# Fitting a minibinder to a DUF1795 protein

How does a small protein grip a surface that is both greasy and charged? On this DUF1795 domain-containing protein from Bacteroidales, helices displayed aromatic and leucine side chains among arginines and lysines, beside a loop offering backbone hydrogen bonds. A partner had to cover the hydrocarbon without stranding the charges.

The target sequence: MNVLNLDNINEHAPYKVTTDADIPYLYYFCTDFEVEYEISIKANDTFVPSGAFSLDIRNKSDQPSPSDPKFRHTLMAIIEEFFRQNNDVMLYVTETKDSKQASRNRLFVRWFNTYEHHDLYVIKTAEGKMDGQMNFMAIILRKDNPRLRQIFEEFEETVTFLFD

The 88-residue starting binder: MDLELDDENLKPVAIVPEKNAKKLVEAIKEKIKEEGLDPEKYEEALEAVKYEKASDYPFGDPDEYVIYAPAGFEVSEIEGIEFEEIEQ

Co-folded model of the target and the binder:
């Protein structure tokens, strides 16, 4: 993964984004609601054998976060910088253990599809059981990715193989 | 409609403005009643239809609700109410 430029992110991000001093794929910001977020972007080839990068959004405060447009714009600034530096696959994978996680996953996808520049990207989702646990998955990539069809085929084949 | 009546297969099926949330839940319940099967399973399916505030989520918009229904329910068959269908 090419290095993300914090200056590019913070030019557009409503919340100031910082990095971990020792862990180069971690990004942090704190919201106006005092919710502390840890964003992880690291290599994961489980669902796209040719390569992907998992996006993990962690609320470190263990408190619910309300609707927050600044959060969404900050996260999108990070995602946009990822795609500016890398014409690769971003993977969003979560276990769907309860209704709150199911809503979070679907609201994420809906928000991404309504985002101003969503037409630069494609998103493909899958949902199914792995080892008896429901999982939600989404891949996001640029429309101009020359491997788009190959990546979709890899994702569909892997999901079909891994889902019970 | 092939409904999965297992409670663990509840799925978000729609996003709807607050003013339409109760109407959509009632319309879904009525549609499930029209499919009328085993009264015991039927009652469980009806109790599974619910809504929650989208505004409790950072990605959710104000004054919107997420509607849940049993897996396999096709919310696109509901007419006369404005809502956004969640693609399954």
């Amino acid at each position: 993964m090419n290095v993300l430029n914090l200056d590019n992110i913070n030019e557009h991000a409503p919340y100031k984004v910082t990095t971990d001093a020792d862990i180069p794929y971690l990004y942090y910001f704190c919201t106006d609601f005092e919710v502390e977020y840890e964003i992880s972007i690291k290599a994961n080839d489980t669902f796209v054998p040719s390569g992907a990068f998992s996006l993990d959004i962690r609320n470190k405060s263990d408190q619910p976060s309300p609707s927050d447009p600044k959060f969404r714009h900050t996260l999108m600034a990070i995602i946009e910088e990822f795609f500016r530096q890398n014409n690769d696959v971003m993977l969003y994978v979560t276990e769907t253990k309860d209704s709150k996680q199911a809503s979070r996953n679907r609201l994420f996808v809906r928000w991404f599809n309504t985002y101003e520049h969503h037409d630069l990207y494609v998103i493909k989702t899958a949902e199914g059981k792995m080892d008896g646990q429901m999982n939600f998955m989404a891949i996001i990539l640029r429309k101009d990715n020359p491997r788009l069809r190959q990546i979709f085929e890899e994702f569909e084949e892997t999901v079909t193989f891994l889902f019970d | 409609m092939d409904l999965e009546l297992d409670d663990e297969n509840l799925k978000p099926v729609a996003i709807v403005p607050e003013k339409n949330a109760k109407k959509l839940v009632e319309a879904i319940k009525e549609k499930i009643k029209e499919e009328g099967l085993d009264p015991e399973k039927y009652e469980e399916a009806l109790e599974a239809v619910k809504y929650e505030k989208a505004s409790d989520y950072p990605f959710g918009d104000p004054d919107e609700y997420v509607i849940y229904a049993p897996a396999g329910f096709e919310v696109s068959e509901i007419e006369g109410i404005e809502f956004e269908e969640i693609e399954q």

Every structure and every change in binding here came from computation, not measurement. Mutations always refer to the binder, and the residues they contacted belong to the target.

## The central loop and its flanking charges

We began with Tyr57→Glu + Pro58→Tyr + Tyr68→Leu. Tyr57 had lain against the target's Lys100, Ser103, Arg104 and Leu107, Pro58 against Ser65 and Phe71, and Tyr68 had hydrogen-bonded to Ser99 and Ser103. Predicted binding with this mutant worsened sharply. No reliable pose emerged, perhaps because the loop lost both nonpolar surface and proline's stiffness.

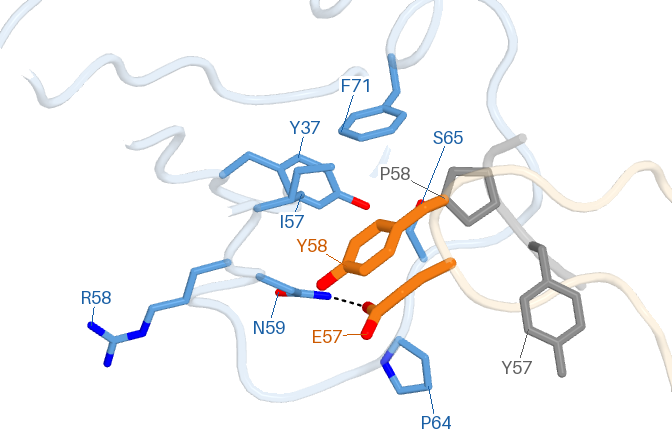
Tyr57→Glu and Pro58→Tyr near target Ser65 and Phe71, with old side chains gray, new ones orange and target residues blue. The close-ups each come from a single predicted structure, whose polar contacts are dashed; the text goes by what most predictions agree on, which may be fewer bonds.

Next came Lys11→Ala + Asp56→Glu + Glu84→Arg. Lys11 and Glu84 had formed salt bridges with target Glu127 and Arg110, while Asp56 grazed Ser65 and Pro66. If you made these mutations, modelled binding went down. Both bridges vanished and Arg84 sat near Arg110, suggesting an electrostatic penalty.

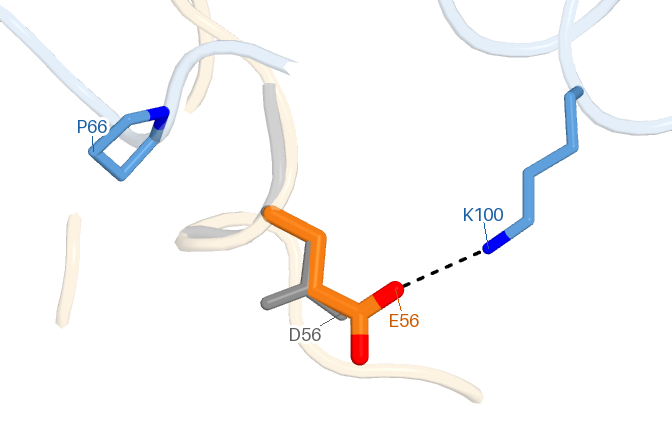
Asp56→Glu beside target Pro66 and Lys100.

Lys11→Glu + Asp56→Phe + Glu64→Gly changed the same Glu127 partner and peripheral aspartate, plus another bridge to target Arg110. With these in place, computed binding fell steeply. The placement was uncertain, but an acid facing Glu127 could have been repelled.

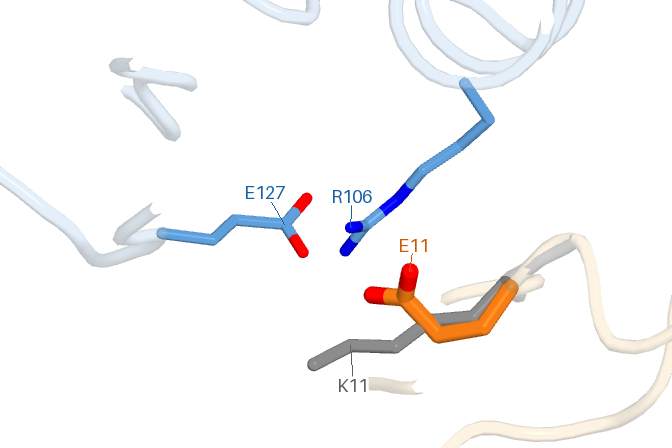
Lys11→Glu on the earlier pose, with target Arg106 and Glu127.

Asp56→Gly + Phe59→Leu + Glu64→Gln revisited two of those positions and reached Phe59, which had filled a pocket of target Phe71, Arg72, Leu75, Leu107, Phe108 and Trp111. What this produced was much weaker predicted binding. Without a dependable structure, I could not separate added flexibility, reduced bulk and lost charge.

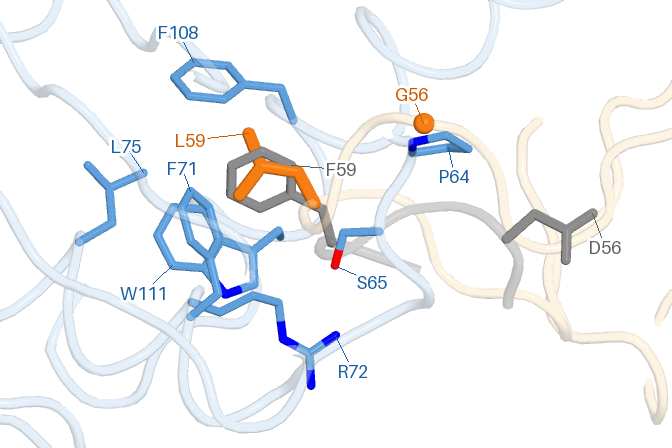
Phe59→Leu and Asp56→Gly with target Ser65, Phe71 and Trp111.

Ala54→Trp + Tyr57→Glu + Phe59→Tyr altered three residues that had touched target Leu107. Under these mutations, expected binding was far worse. The model found no settled arrangement; crowding, or polar groups on a greasy surface, might have been responsible.

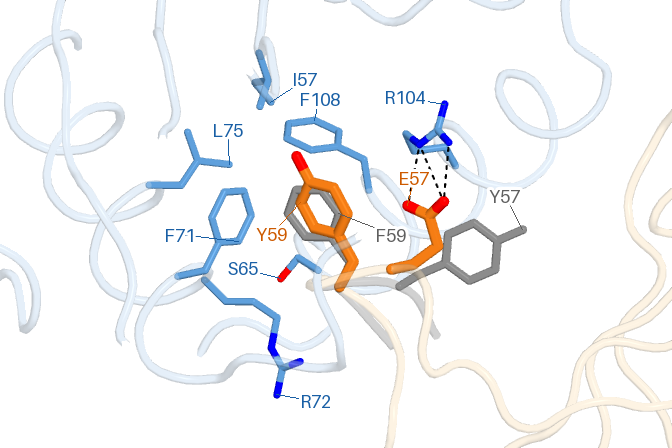
Phe59→Tyr and Tyr57→Glu with target Phe71, Leu75 and Arg104.

Tyr57→Ile + Phe59→Leu + Glu87→Phe replaced both loop aromatics and a residue whose backbone had bonded to target Arg106. Versus the best design so far, still the original, this mutant was predicted to bind far worse. It gave no trustworthy contacts, though isoleucine's branching near the backbone may have strained the loop.

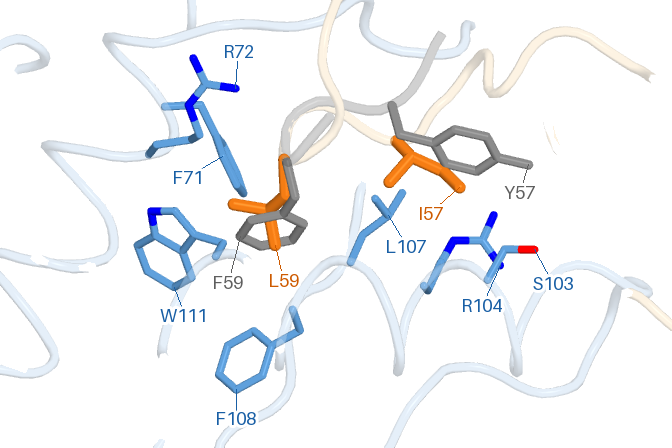
Phe59→Leu and Tyr57→Ile with target Phe71, Arg104 and Leu107.

## Polar contacts and the helical face

Lys11→Ala + Glu52→Val + Ser55→Thr involved the bridge to target Glu127, a hydrogen bond to Ser103 and a backbone pairing with Ser67, respectively. Modelled binding with this set worsened greatly. The complex was poorly defined, possibly because several polar anchors were disturbed together.

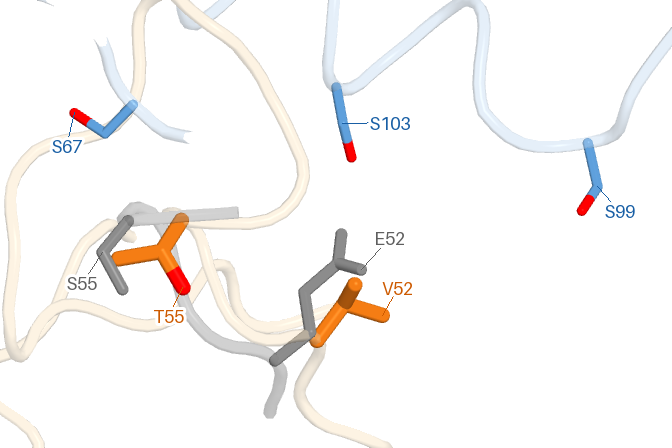
Ser55→Thr and Glu52→Val with target Ser67, Ser99 and Ser103.

In Tyr57→Leu + Pro58→Leu + Glu87→Lys, the first two residues had paired backbones with target Ser67 and Asp68, and the third had bonded to Arg106. If you made these changes, predicted binding went down. Leu58 reached the target's Tyr37 and Ile57, but all three bonds disappeared, as did binder Ser55's pairing with Ser67. The loop had apparently slipped out of register.

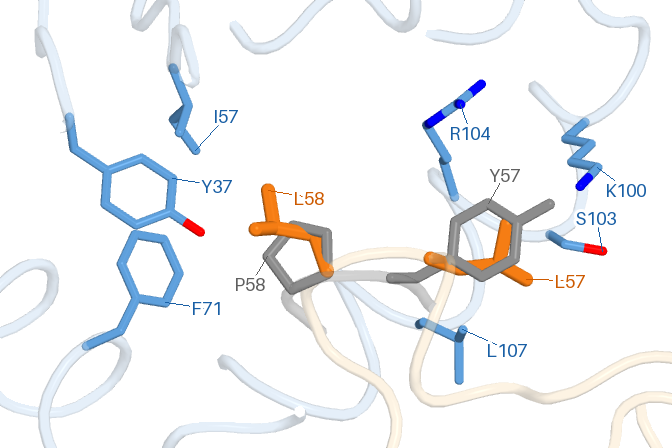
Tyr57→Leu and Pro58→Leu with target Tyr37, Phe71 and Leu107, the old binder overlaid on the new pose.

Glu52→Ile + Phe59→Ile + Ile86→Glu changed the Ser103 partner, the pocket residue and a residue resting on target Arg106. With these in place, computed binding fell. Ile59 stayed in the pocket without reaching Leu75, neither Ile52 nor Glu86 held a steady contact, and binder Tyr57 lost its bond to Ser67. Those losses probably outweighed fresh contacts with Arg106 elsewhere.

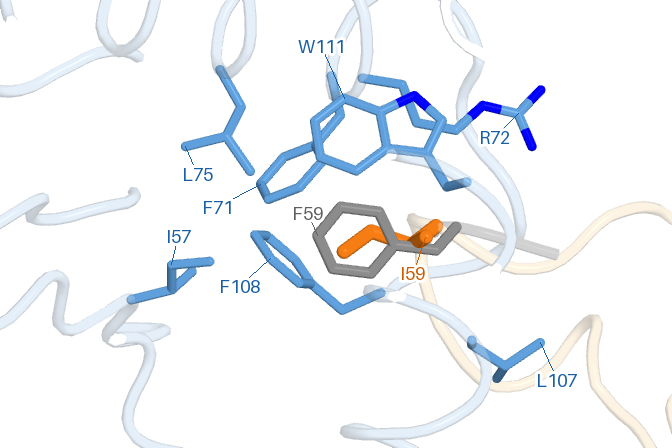
Phe59→Ile among target Phe71, Leu75, Phe108 and Trp111.

Lys11→Arg + Glu64→Asp + Ile86→Thr kept the charges facing target Glu127 and Arg110, and shrank the side chain on Arg106. The result was weaker predicted binding. Asp64 kept its bridge, Arg11 did not, and the binder shifted, losing packing on Ala102, Leu107 and Arg110. Preserving charge seemingly did not preserve fit.

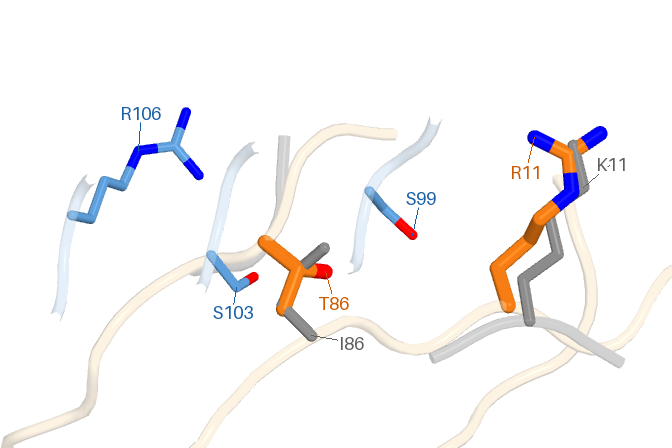
Ile86→Thr and Lys11→Arg with target Ser99, Ser103 and Arg106, the old binder overlaid on the new pose.

Tyr57→Trp + Pro58→Gln + Gly60→Tyr enlarged three residues whose backbones had bonded to target Ser67, Asp68 and Arg72. Under this combination, modelled binding was much worse. No convincing pose remained, and I suspected the turn could not accommodate such bulk.

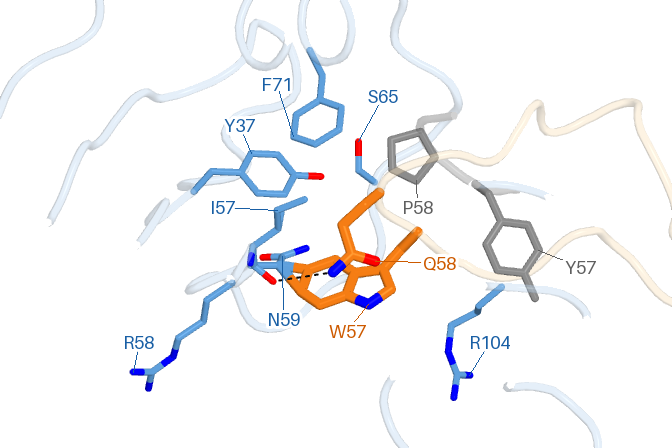
Tyr57→Trp and Pro58→Gln with target Tyr37, Phe71 and Arg104.

Glu52→Ile + Glu64→Thr + Ile86→Leu replaced the partners of target Ser103, Arg110 and Arg106, respectively. Versus the best design so far, this mutant was predicted to bind better, and all three mutations were carried forward. Ile52 now lay on Ser99 and Lys100, Leu86 lay on Arg110, and binder Tyr57 gained a backbone bond to Ser65. Thr64 had no steady partner, and binder Gly60 and Asp61 released Arg72. Covering the hydrocarbon stems of lysine and arginine may have compensated, although Ile52 had also appeared in a mutant that lost ground.

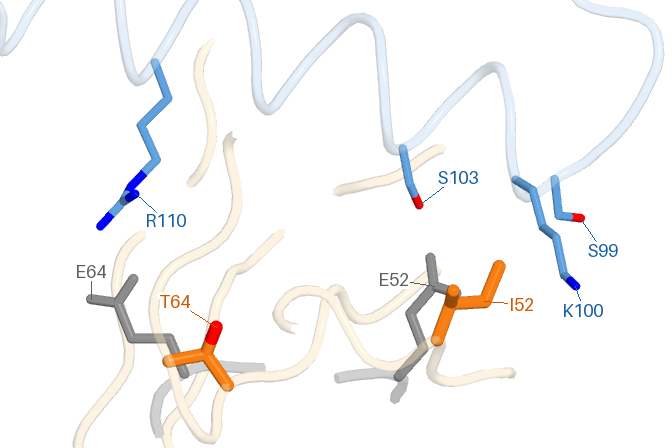
Glu52→Ile and Glu64→Thr with target Ser99, Lys100 and Arg110.

On that background came Ile15→Val + Ile52→Val + Glu84→Leu. Ile15 and Glu84 had both pressed against target Arg110, Glu84 also pairing with its charge, while Ile52 covered Ser99 and Lys100. Expected binding with this trio worsened markedly. The pose was unreliable; shorter side chains and a missing acid plausibly loosened the hold.

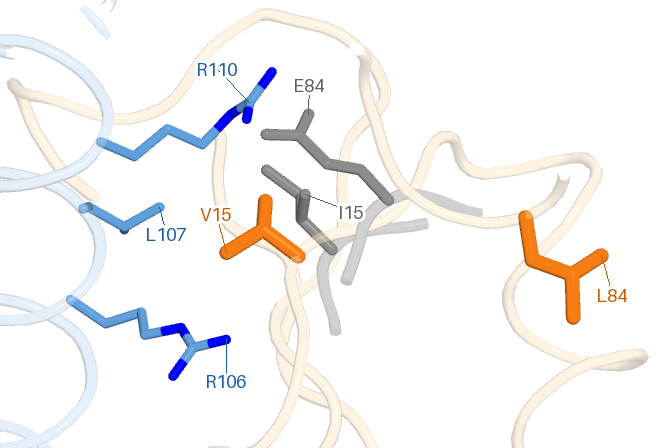
Ile15→Val and Glu84→Leu with target Arg106, Leu107 and Arg110.

## Around the pocket and its rim

Tyr57→Leu + Pro58→Lys + Tyr68→Phe changed the residues lying on target Leu107 and Phe71, and removed the hydroxyl bonded to Ser99 and Ser103. If you made this mutant, predicted binding went far down. No credible complex formed, and, as with every replacement of Pro58, lost rigidity was a possible cause.

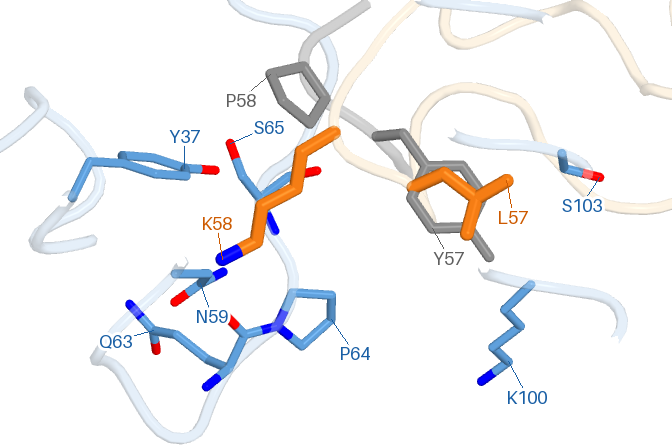
Pro58→Lys and Tyr57→Leu on the earlier pose, with target Tyr37, Ser65 and Lys100.

Tyr57→Leu + Phe59→Leu + Tyr68→Ser removed the rings on target Leu107, in the pocket and beside Ser99. With these in place, computed binding rose, and this became the best design so far. Leu57 preserved the tyrosine's packing and backbone bonds, Leu59 held most of the pocket, and binder Gly60 regained Arg72. Ser68 made no lasting contact, and binder Lys11 came near the like-charged Arg106. The contacts did not fully explain the gain. Both leucines had appeared in unsuccessful mutants, so their value probably depended on context.

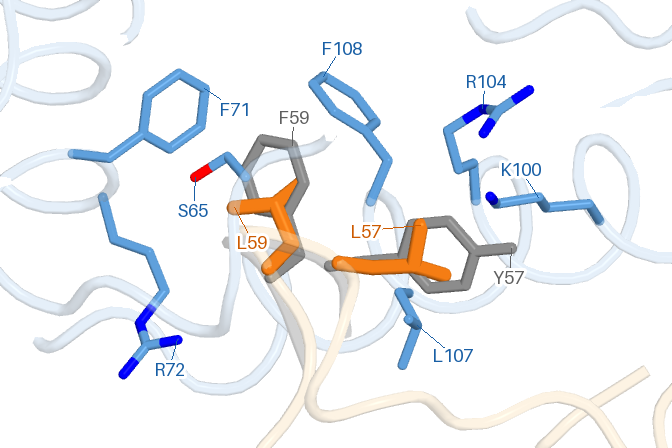
Phe59→Leu and Tyr57→Leu with target Phe71, Arg104, Leu107 and Phe108.

From there we had Pro12→Asp + Ser55→Glu + Gln88→Asn. Pro12 had rested on target Ala102 and Arg106, Ser55 had paired with Ser67, and Gln88 had only brushed Arg106. What these produced was far weaker modelled binding, with no clear docking. Adding acids near a basic surface apparently could not replace a close fit.

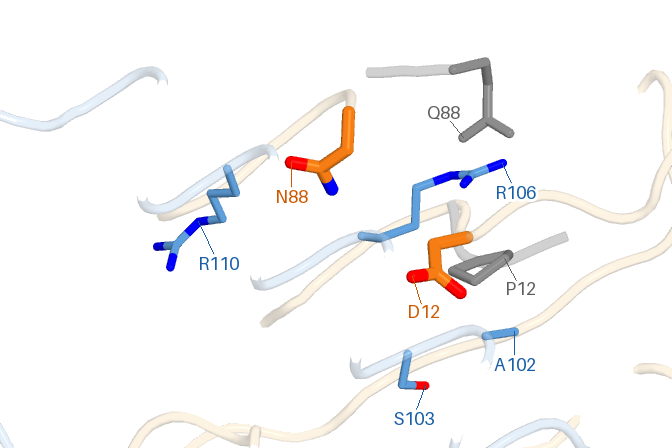
Pro12→Asp and Gln88→Asn on the earlier pose, with target Ala102 and Arg106.

In Leu10→Arg + Gly60→Ala + Val66→Ala, Leu10 had skimmed target Ser99, Gly60 had bonded to Ser67 and Arg72, and Val66 had covered Ser103 and Leu107. Under these mutations, predicted binding was much worse. Arg10 bonded to Ser99, and Ala60 kept the backbone bonds while touching Leu107. However, Ala66 left Leu107 and binder Ile15 left Arg110, so thinner packing, or strain where glycine had been, may have dominated.

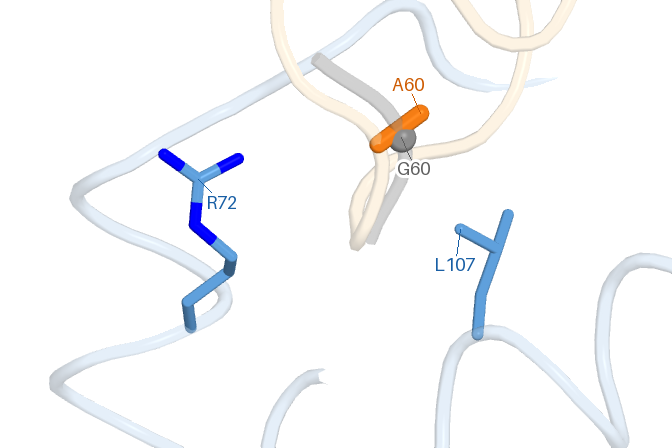
Gly60→Ala beside target Arg72 and Leu107.

Ile15→Phe + Leu59→Ala + Glu84→Gly changed the pocket residue and two partners of target Arg110. Versus the best design so far, this mutant was expected to bind far worse. Its position was unresolved, but alanine likely left the pocket underfilled while Arg110 lost an acid.

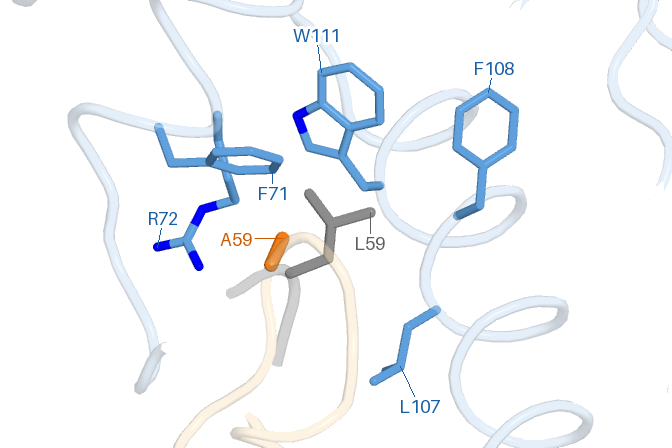
Leu59→Ala on the earlier pose, among target Phe71, Phe108 and Trp111.

## The whole interface

The overall best design carried Glu52→Ile + Tyr57→Leu + Phe59→Leu + Glu64→Thr + Tyr68→Ser + Ile86→Leu. It had a confidently modelled interface and was predicted to bind far better than the start.

Its sequence: MDLELDDENLKPVAIVPEKNAKKLVEAIKEKIKEEGLDPEKYEEALEAVKYIKASDLPLGDPDTYVISAPAGFEVSEIEGIEFEELEQ

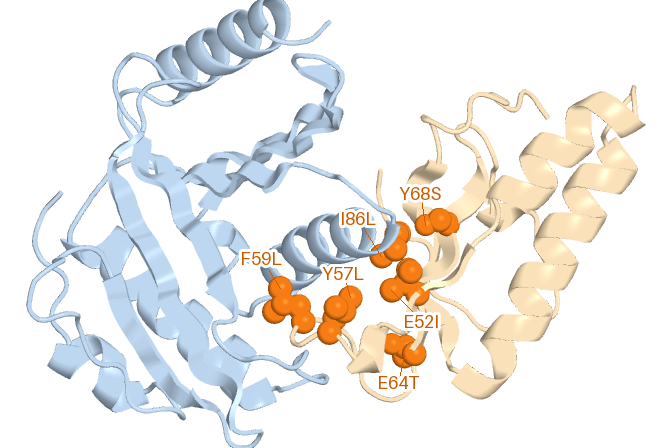
The final complex, with the target pale blue, the binder pale orange and side chains changed from the start as orange spheres.

What did this target want? Because mutations came in groups, each preference was an inference. The predictions favored a hydrophobic residue at binder position 59, in the pocket around target Phe71, Phe108 and Trp111, and another at 57, across Lys100, Arg104 and Leu107. Leucine served at both, with binder Ser55, Pro58 and Gly60 retained to present the loop's backbone to target Ser65, Ser67, Asp68 and Arg72.

Around that core, they favored nonpolar packing from binder Pro12, Ile15, Ile52 and Val66, acids at binder 61 and 84 facing target Arg110, and binder Lys11 and Glu8 opposite target Glu127 and Lys129. The contacts of binder Glu64 and Tyr68 were dispensable in the right combination. The predictions argued against replacing Pro58 or Gly60, putting an acid at 57, shrinking 59 to alanine or removing the acid at 84.